# Changing a nanobody against a DUF2325 domain-containing protein

Our target was a DUF2325 domain-containing protein from a Polyangiaceae bacterium.

Target sequence: MSKIVQRNNGSFLEAGMRIAVIGGHDRSEVALGAVARESGHELEFHPGHVGGRGANEIRRIVARADLVVVVTDVNSHGAVNVARGEARKHHHRVVYTKRFGTHQLERLLMAG

Starting nanobody, numbered straight along the chain: EVQLVESGGGLVQAGGSLRLSCVASGITDDNPAMAWYRQPPGNERDWVATILNDDADYADSVKGRFTVSRDNAKNTLYLQMNSLEPEDTATYYCWDHEDFIWGQGTLVTVSS

Nothing here was measured in a laboratory: every structure and every effect on binding was a computer prediction.

## Aspartate 29 to leucine, alanine 33 to lysine, aspartate 55 to phenylalanine

We began with three changes to the nanobody. In CDR1, Asp29 had formed a salt bridge with the target's Lys98, and Ala33 had rested on its Tyr96. In CDR2, Asp55 had paired with the target's Arg84.

Computed binding went down sharply, and no reliable complex emerged. Removing two acids and adding a lysine probably suited this positively charged surface poorly, though no single change could be blamed.

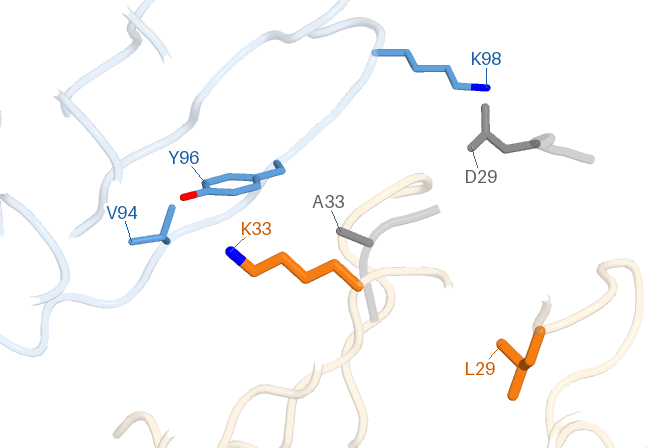
Alanine 33 to lysine and aspartate 29 to leucine near the target's Val94, Tyr96 and Lys98, with old side chains gray, new ones orange and target residues blue. Dashes in these pictures mark polar contacts in a single prediction; some don't hold up in repeat predictions, and the text doesn't count them.

## Aspartate 55 to tyrosine

Here Asp55 alone was replaced. It had lain against Arg84, on a target helix, and made a salt bridge with it.

Again computed binding fell a long way, leaving no trustworthy pose. The charge pair was gone, but the bulky ring may have been the greater problem beside that helix.

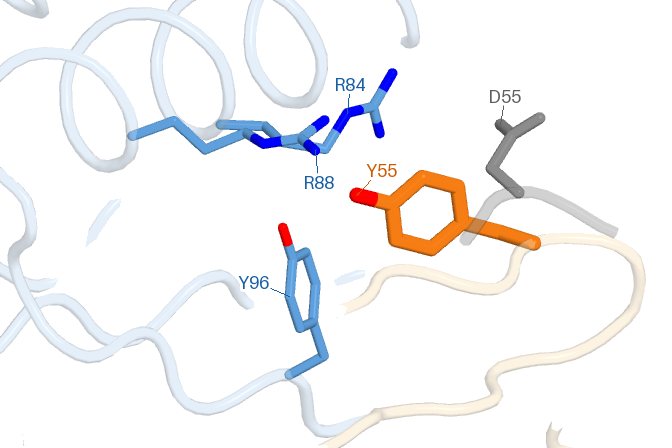
Aspartate 55 to tyrosine, with the target's Arg84, Arg88 and Tyr96.

## Aspartate 29 to glutamate, alanine 33 to glycine, aspartate 57 to asparagine

This mutant revisited Asp29 and Ala33, partners of the target's Lys98 and Tyr96. It also changed Asp57 in CDR2, which had bridged to the target's Arg84 and Arg88.

Computed binding went down. Glu29 paired with the target's Arg99 instead, Gly33 hardly reached Tyr96, and Asn57 leaned on Arg88 with no salt bridge. The lost packing and the lost charge were both plausible causes.

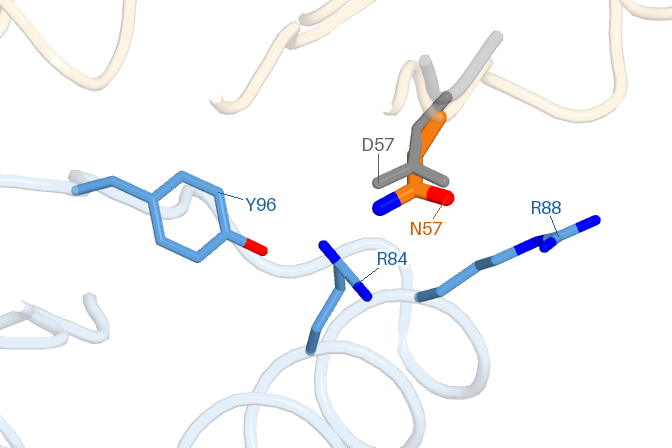
Aspartate 57 to asparagine, with the target's Arg84, Arg88 and Tyr96.

## Aspartate 30 to tryptophan

Asp30, in CDR1, had used its backbone to hydrogen-bond with the target's Lys98.

With tryptophan there, computed binding held about level, so the starting sequence remained the working design. Trp30 only grazed Lys98, while the nanobody's Pro32 took over from Asp29 in packing against it. The loop seemed able to trade one contact for another.

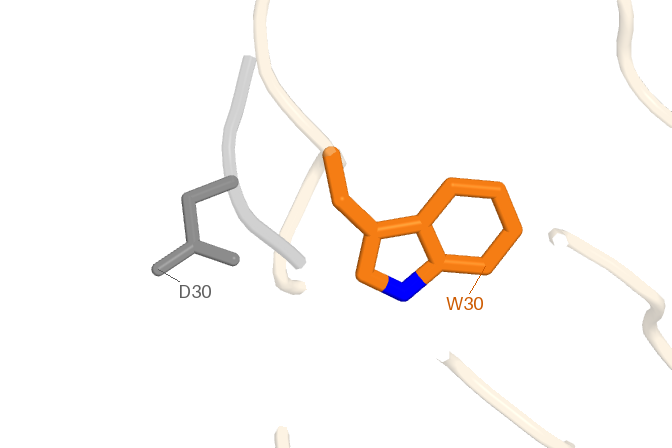
Aspartate 30 to tryptophan, with the old nanobody overlaid on the new pose and no target residue close enough to draw.

## Glutamate 98 to glutamine

Now we came to CDR3. Glu98 had packed against and hydrogen-bonded to the target's Thr97, and had also bonded to the backbone of its Lys98.

Computed binding went up, and this mutant became the working design. Curiously, Gln98 held no consistent contact, and the nanobody's Asp29 lost its salt bridge. Its Trp102 did gain a hydrogen bond to the backbone of the target's Ala111, but the contacts did not clearly explain the gain.

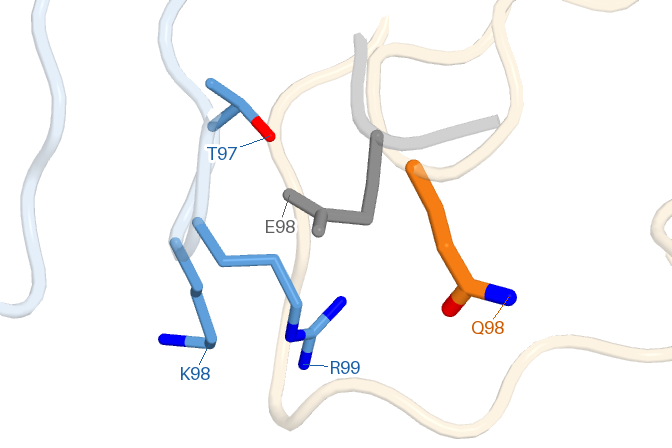
Glutamate 98 to glutamine, with the target's Thr97, Lys98 and Arg99.

## Alanine 33 to serine, histidine 97 to glutamine, phenylalanine 100 to isoleucine

Ala33 had touched the target's Tyr96. His97, in CDR3, had packed on Val95 and Tyr96 of that strand and bonded to the Tyr96 backbone. The nanobody's Phe100, also in CDR3, had nestled among the target's Val95, Phe100, Gln104, Arg107 and Leu108.

The combination brought computed binding down. Ser33 still reached Tyr96, but Gln97 kept only Val95, and Ile100 only Arg107 and Leu108. A looser CDR3 grip was a likely cause, although the changes could not be separated.

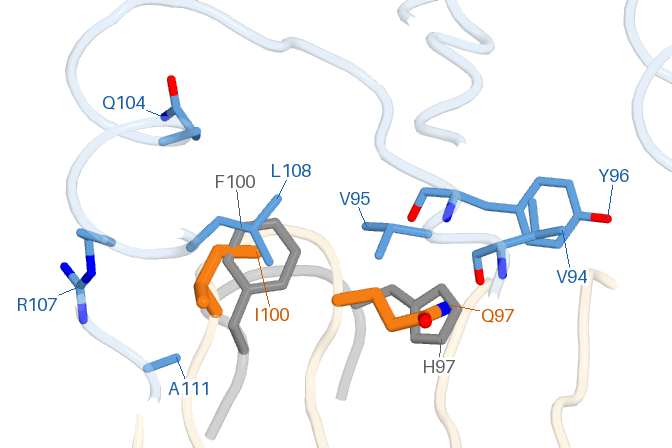
Phenylalanine 100 to isoleucine and histidine 97 to glutamine, with target residues including Val95, Tyr96, Arg107 and Leu108.

## Leucine 52 to valine, phenylalanine 100 to tyrosine, isoleucine 101 to phenylalanine

Leu52, in CDR2, had rested on the target's Tyr96. In CDR3, Phe100 had filled the largely hydrophobic patch between target strand and helix, while Ile101 had just brushed the target's Arg107.

Computed binding dropped steeply, and the pose shifted. Val52 kept Tyr96, Tyr100 touched only the helix residues Gln104, Arg107 and Leu108, and Phe101 found no lasting partner. The added hydroxyl may have fitted poorly, but either other change could have contributed.

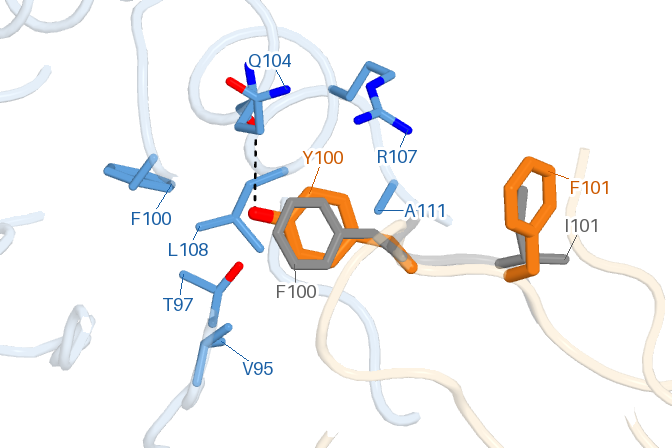
Phenylalanine 100 to tyrosine and isoleucine 101 to phenylalanine, with target residues including Val95, Gln104, Arg107 and Leu108.

## Phenylalanine 100 to asparagine

This time the nanobody's Phe100 changed alone, giving up the ring that had sat against the target's Val95, Phe100 and Leu108.

The result was a large fall in computed binding. The nanobody docked differently, with Asn100 against the target's Arg93. A small polar amide was presumably a poor anchor for the greasy patch.

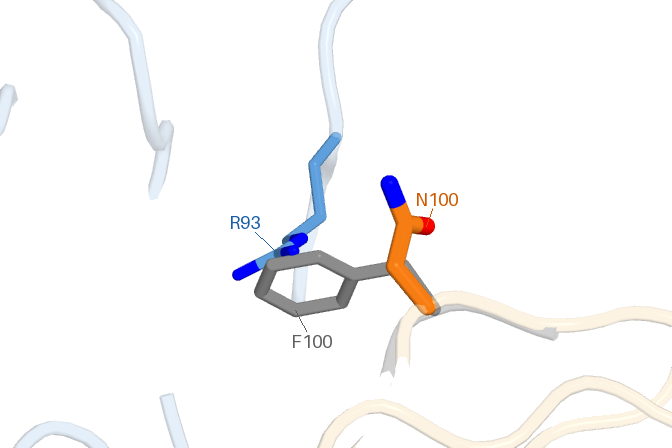
Phenylalanine 100 to asparagine beside the target's Arg93, with the old nanobody overlaid on the new pose.

## Phenylalanine 100 to arginine

The same ring, which had also touched the target's Gln104 and Arg107, next gave way to a long, charged side chain.

Computed binding went far down, and no convincing pose was found. Arginine would have pushed a positive charge among hydrophobic residues and close to Arg107, both probably costly.

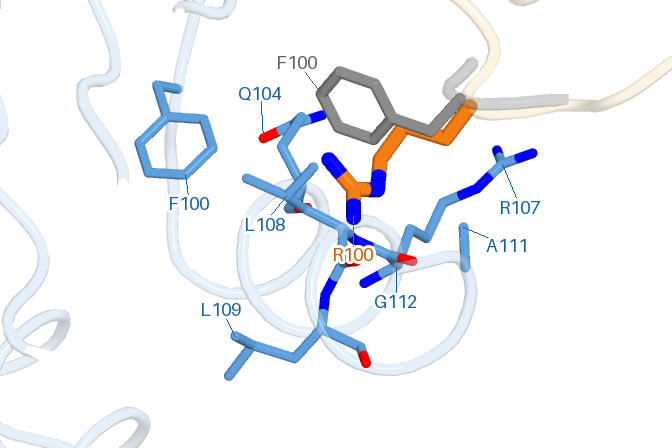
Phenylalanine 100 to arginine, overlaid on the earlier pose, with target residues including Phe100, Gln104, Arg107 and Leu108.

## Leucine 52 to phenylalanine

Back in CDR2, Leu52, which had packed against the target's Tyr96, was enlarged to an aromatic ring.

Computed binding was essentially unchanged, and the working design kept its leucine. Phe52 held on to Tyr96 and also reached the target's Thr72. There was apparently room for a larger hydrophobic group, but little reward for it.

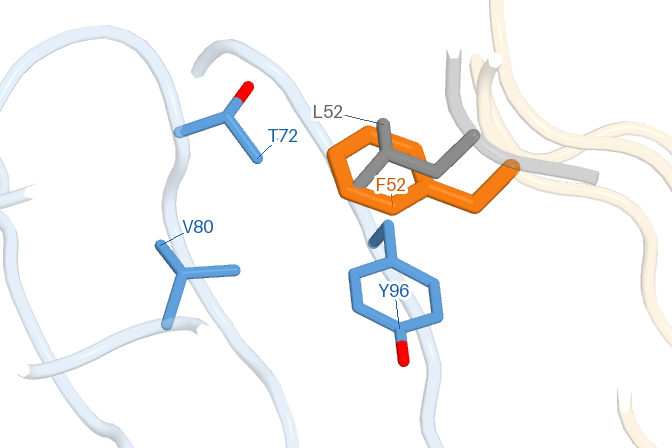
Leucine 52 to phenylalanine, with the target's Thr72, Val80 and Tyr96.

## Threonine 50 to arginine, aspartate 55 to glutamate, aspartate 57 to threonine

All three changes lay in CDR2. Thr50 had packed on the target's Tyr96, Asp55 had paired with its Arg84, and Asp57 with both Arg84 and Arg88.

Down went computed binding, by a wide margin, with no dependable complex to inspect. Adding an arginine and removing an acid opposite two target arginines was a plausible cause, though the longer Glu55 might also have mattered.

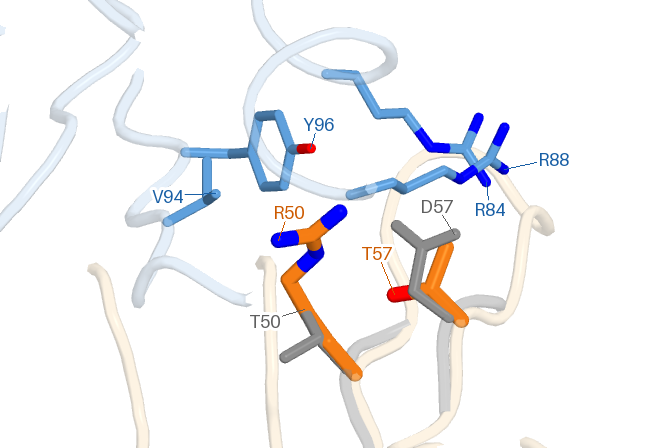
Threonine 50 to arginine and aspartate 57 to threonine, overlaid on the earlier pose, with the target's Arg84, Arg88, Val94 and Tyr96.

## Aspartate 57 to serine

This mutant isolated Asp57, which had made salt bridges to the target's Arg84 and Arg88 and packed against the latter.

That one change sent computed binding sharply down, and the pose became uncertain. Short, neutral serine could not replace the carboxylate, which suggested that this charge pairing helped hold the nanobody in place.

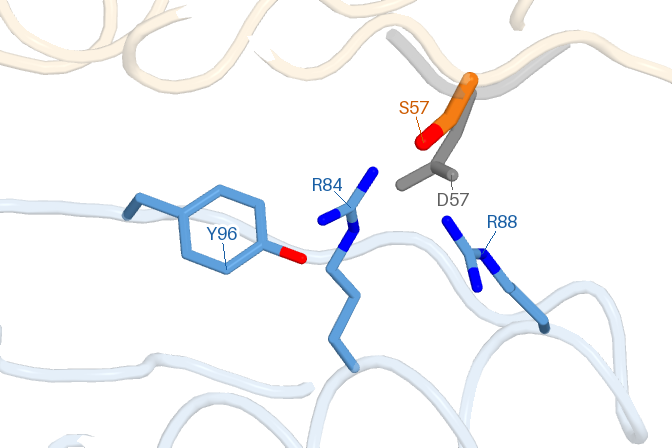
Aspartate 57 to serine, overlaid on the earlier pose, with the target's Arg84, Arg88 and Tyr96.

## Leucine 52 to valine

Leu52, the neighbor of the target's Tyr96, was now shortened with no accompanying change.

Computed binding declined. Val52 still touched Tyr96 and added the target's Arg84, while the nanobody's Trp102 lost its bond to Ala111 on the target. Since leucine and phenylalanine had performed alike, valine perhaps filled the space less well.

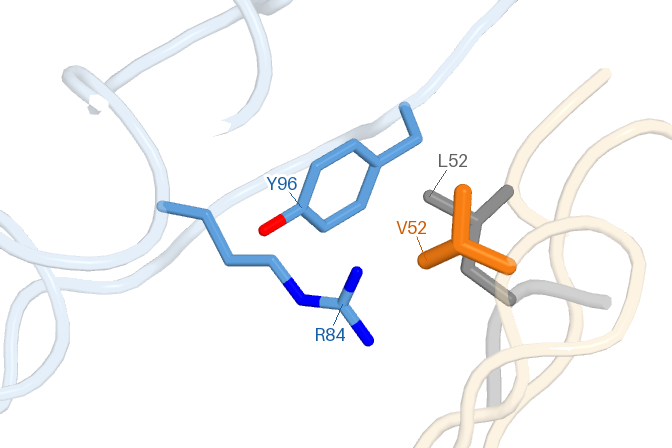
Leucine 52 to valine, with the target's Arg84 and Tyr96.

## Phenylalanine 100 to leucine

We returned to the nanobody's Phe100, whose ring had spanned the target's Val95 and Phe100 and the helix bearing Leu108.

Computed binding rose, and Leu100 joined Gln98 in the working design. Leucine packed against the target's Gln104, Arg107 and Leu108 but no longer its Val95 or Phe100. Tyr100 had touched the same residues, so the contacts alone did not explain the gain. Leucine may simply have fitted more comfortably while staying hydrophobic.

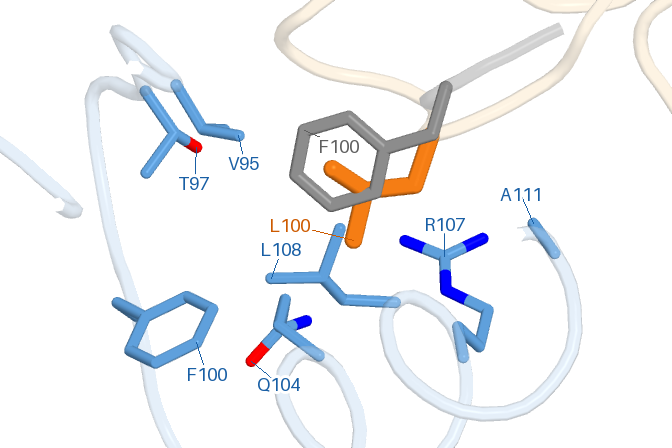
Phenylalanine 100 to leucine, with target residues including Val95, Phe100, Gln104, Arg107 and Leu108.

## Asparagine 31 to serine

Asn31, in CDR1, had made no persistent contact with the target.

With serine, computed binding stayed about where it was, and the change was not kept. Ser31 found no partner either, consistent with a position outside the interface. The nanobody's adjacent Pro32 picked up the target's Thr72 and Tyr96, to no evident benefit.

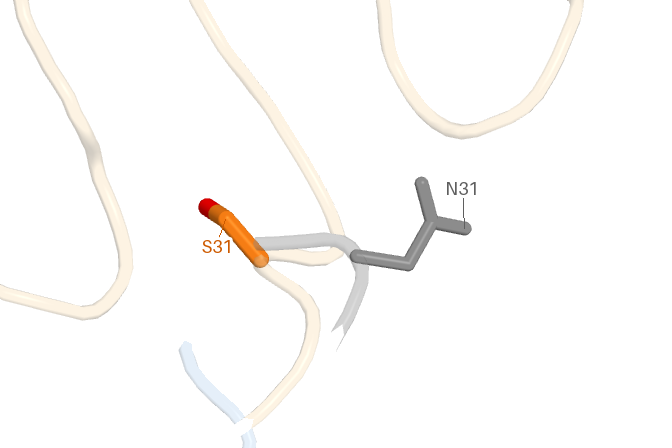
Asparagine 31 to serine, with no target residue close enough to draw.

## Aspartate 55 to asparagine, alanine 56 to leucine, aspartate 99 to asparagine

In the working design, Asp55 in CDR2 by now only skimmed the target's Arg84, and Ala56 had no regular partner. Asp99, in CDR3, had barely reached the target's Arg107.

Together the changes raised computed binding, and all three were carried forward. Asn55 still only grazed Arg84, Leu56 made no stable contact, and the backbone of Asn99 hydrogen-bonded to Arg107. That bond may have helped, but no change could be credited alone. Neither acid appeared essential in this setting.

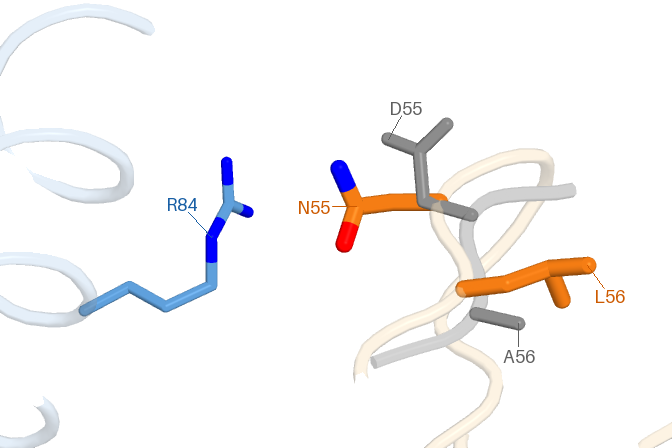
Aspartate 55 to asparagine and alanine 56 to leucine, with the target's Arg84.

## Leucine 52 to glutamate

Here an acid replaced Leu52, which had continued to pack on the target's Tyr96.

Computed binding suffered a large drop, and no credible pose remained. Even with the target's Arg84 nearby, this spot seemed to need nonpolar packing, and burying a carboxylate was probably expensive.

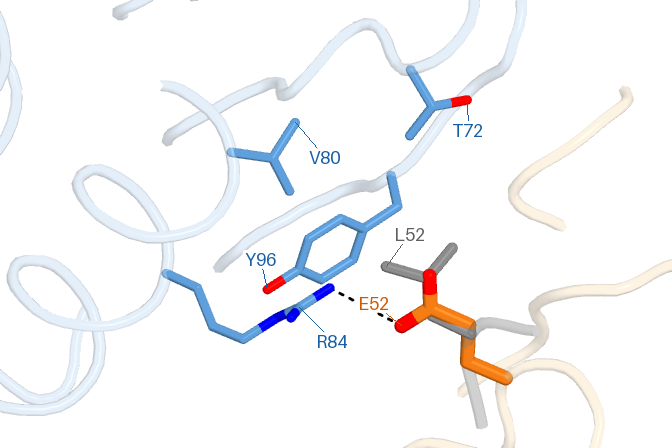
Leucine 52 to glutamate, with the target's Thr72, Val80, Arg84 and Tyr96.

## Aspartate 57 to glutamine

Asp57, which at this stage had a salt bridge to the target's Arg88, was exchanged for a longer, neutral amide.

Computed binding went down. Gln57 rested against the target's Arg84 and the bridge to Arg88 was gone. As with serine, the missing negative charge was the likely reason.

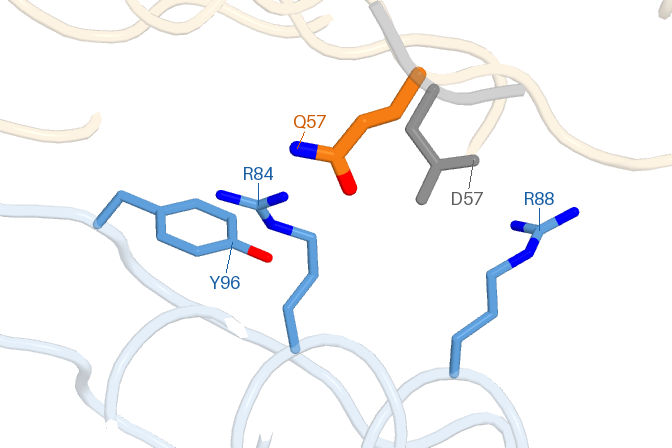
Aspartate 57 to glutamine, with the target's Arg84, Arg88 and Tyr96.

## What this target wanted from a binder

The best design carried aspartate 55 to asparagine, alanine 56 to leucine, glutamate 98 to glutamine, aspartate 99 to asparagine and phenylalanine 100 to leucine. Its computed binding was far above that of the start, and its interface was predicted with confidence.

Final sequence: EVQLVESGGGLVQAGGSLRLSCVASGITDDNPAMAWYRQPPGNERDWVATILNDNLDYADSVKGRFTVSRDNAKNTLYLQMNSLEPEDTATYYCWDHQNLIWGQGTLVTVSS

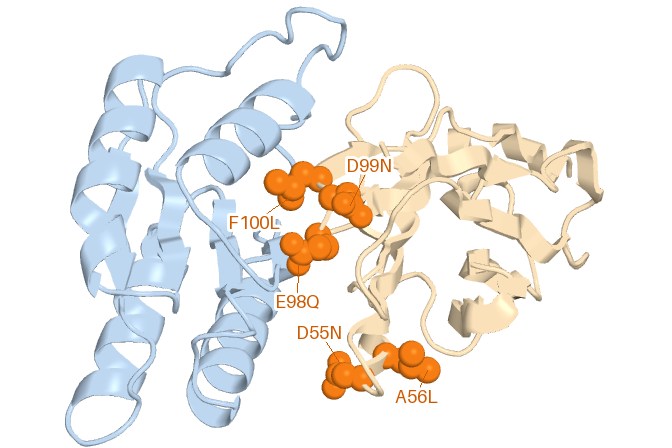
The whole final complex, with the target pale blue, the nanobody pale orange and side chains that differ from the start as orange spheres.

The predictions favored a hydrophobic anchor at nanobody position 100, against the target's Gln104, Arg107 and Leu108. Leucine did best, while asparagine and arginine did very poorly. Nearby, the nanobody's Trp95 and Trp102, never varied, met the end of the same helix.

Along the target's strand, the nanobody's Thr50, Leu52 and His97 packed around Tyr96. At position 52 the predictions favored leucine or phenylalanine over valine, and strongly over glutamate. At position 98 they preferred glutamine to glutamate, and in the final complex Gln98 hydrogen-bonded to the target's Thr97 and the backbone of its Lys98.

Negative charge was favored selectively. Every mutant lacking the nanobody's Asp57, a partner of the target's Arg88, lost computed binding, whereas the best design had neutral amides at 55, 98 and 99. The changes at 30 and 31 mattered little. Above all, the predictions argued against a bulky ring at 55, a neutral residue at 57, and charge at the hydrophobic positions 52 and 100.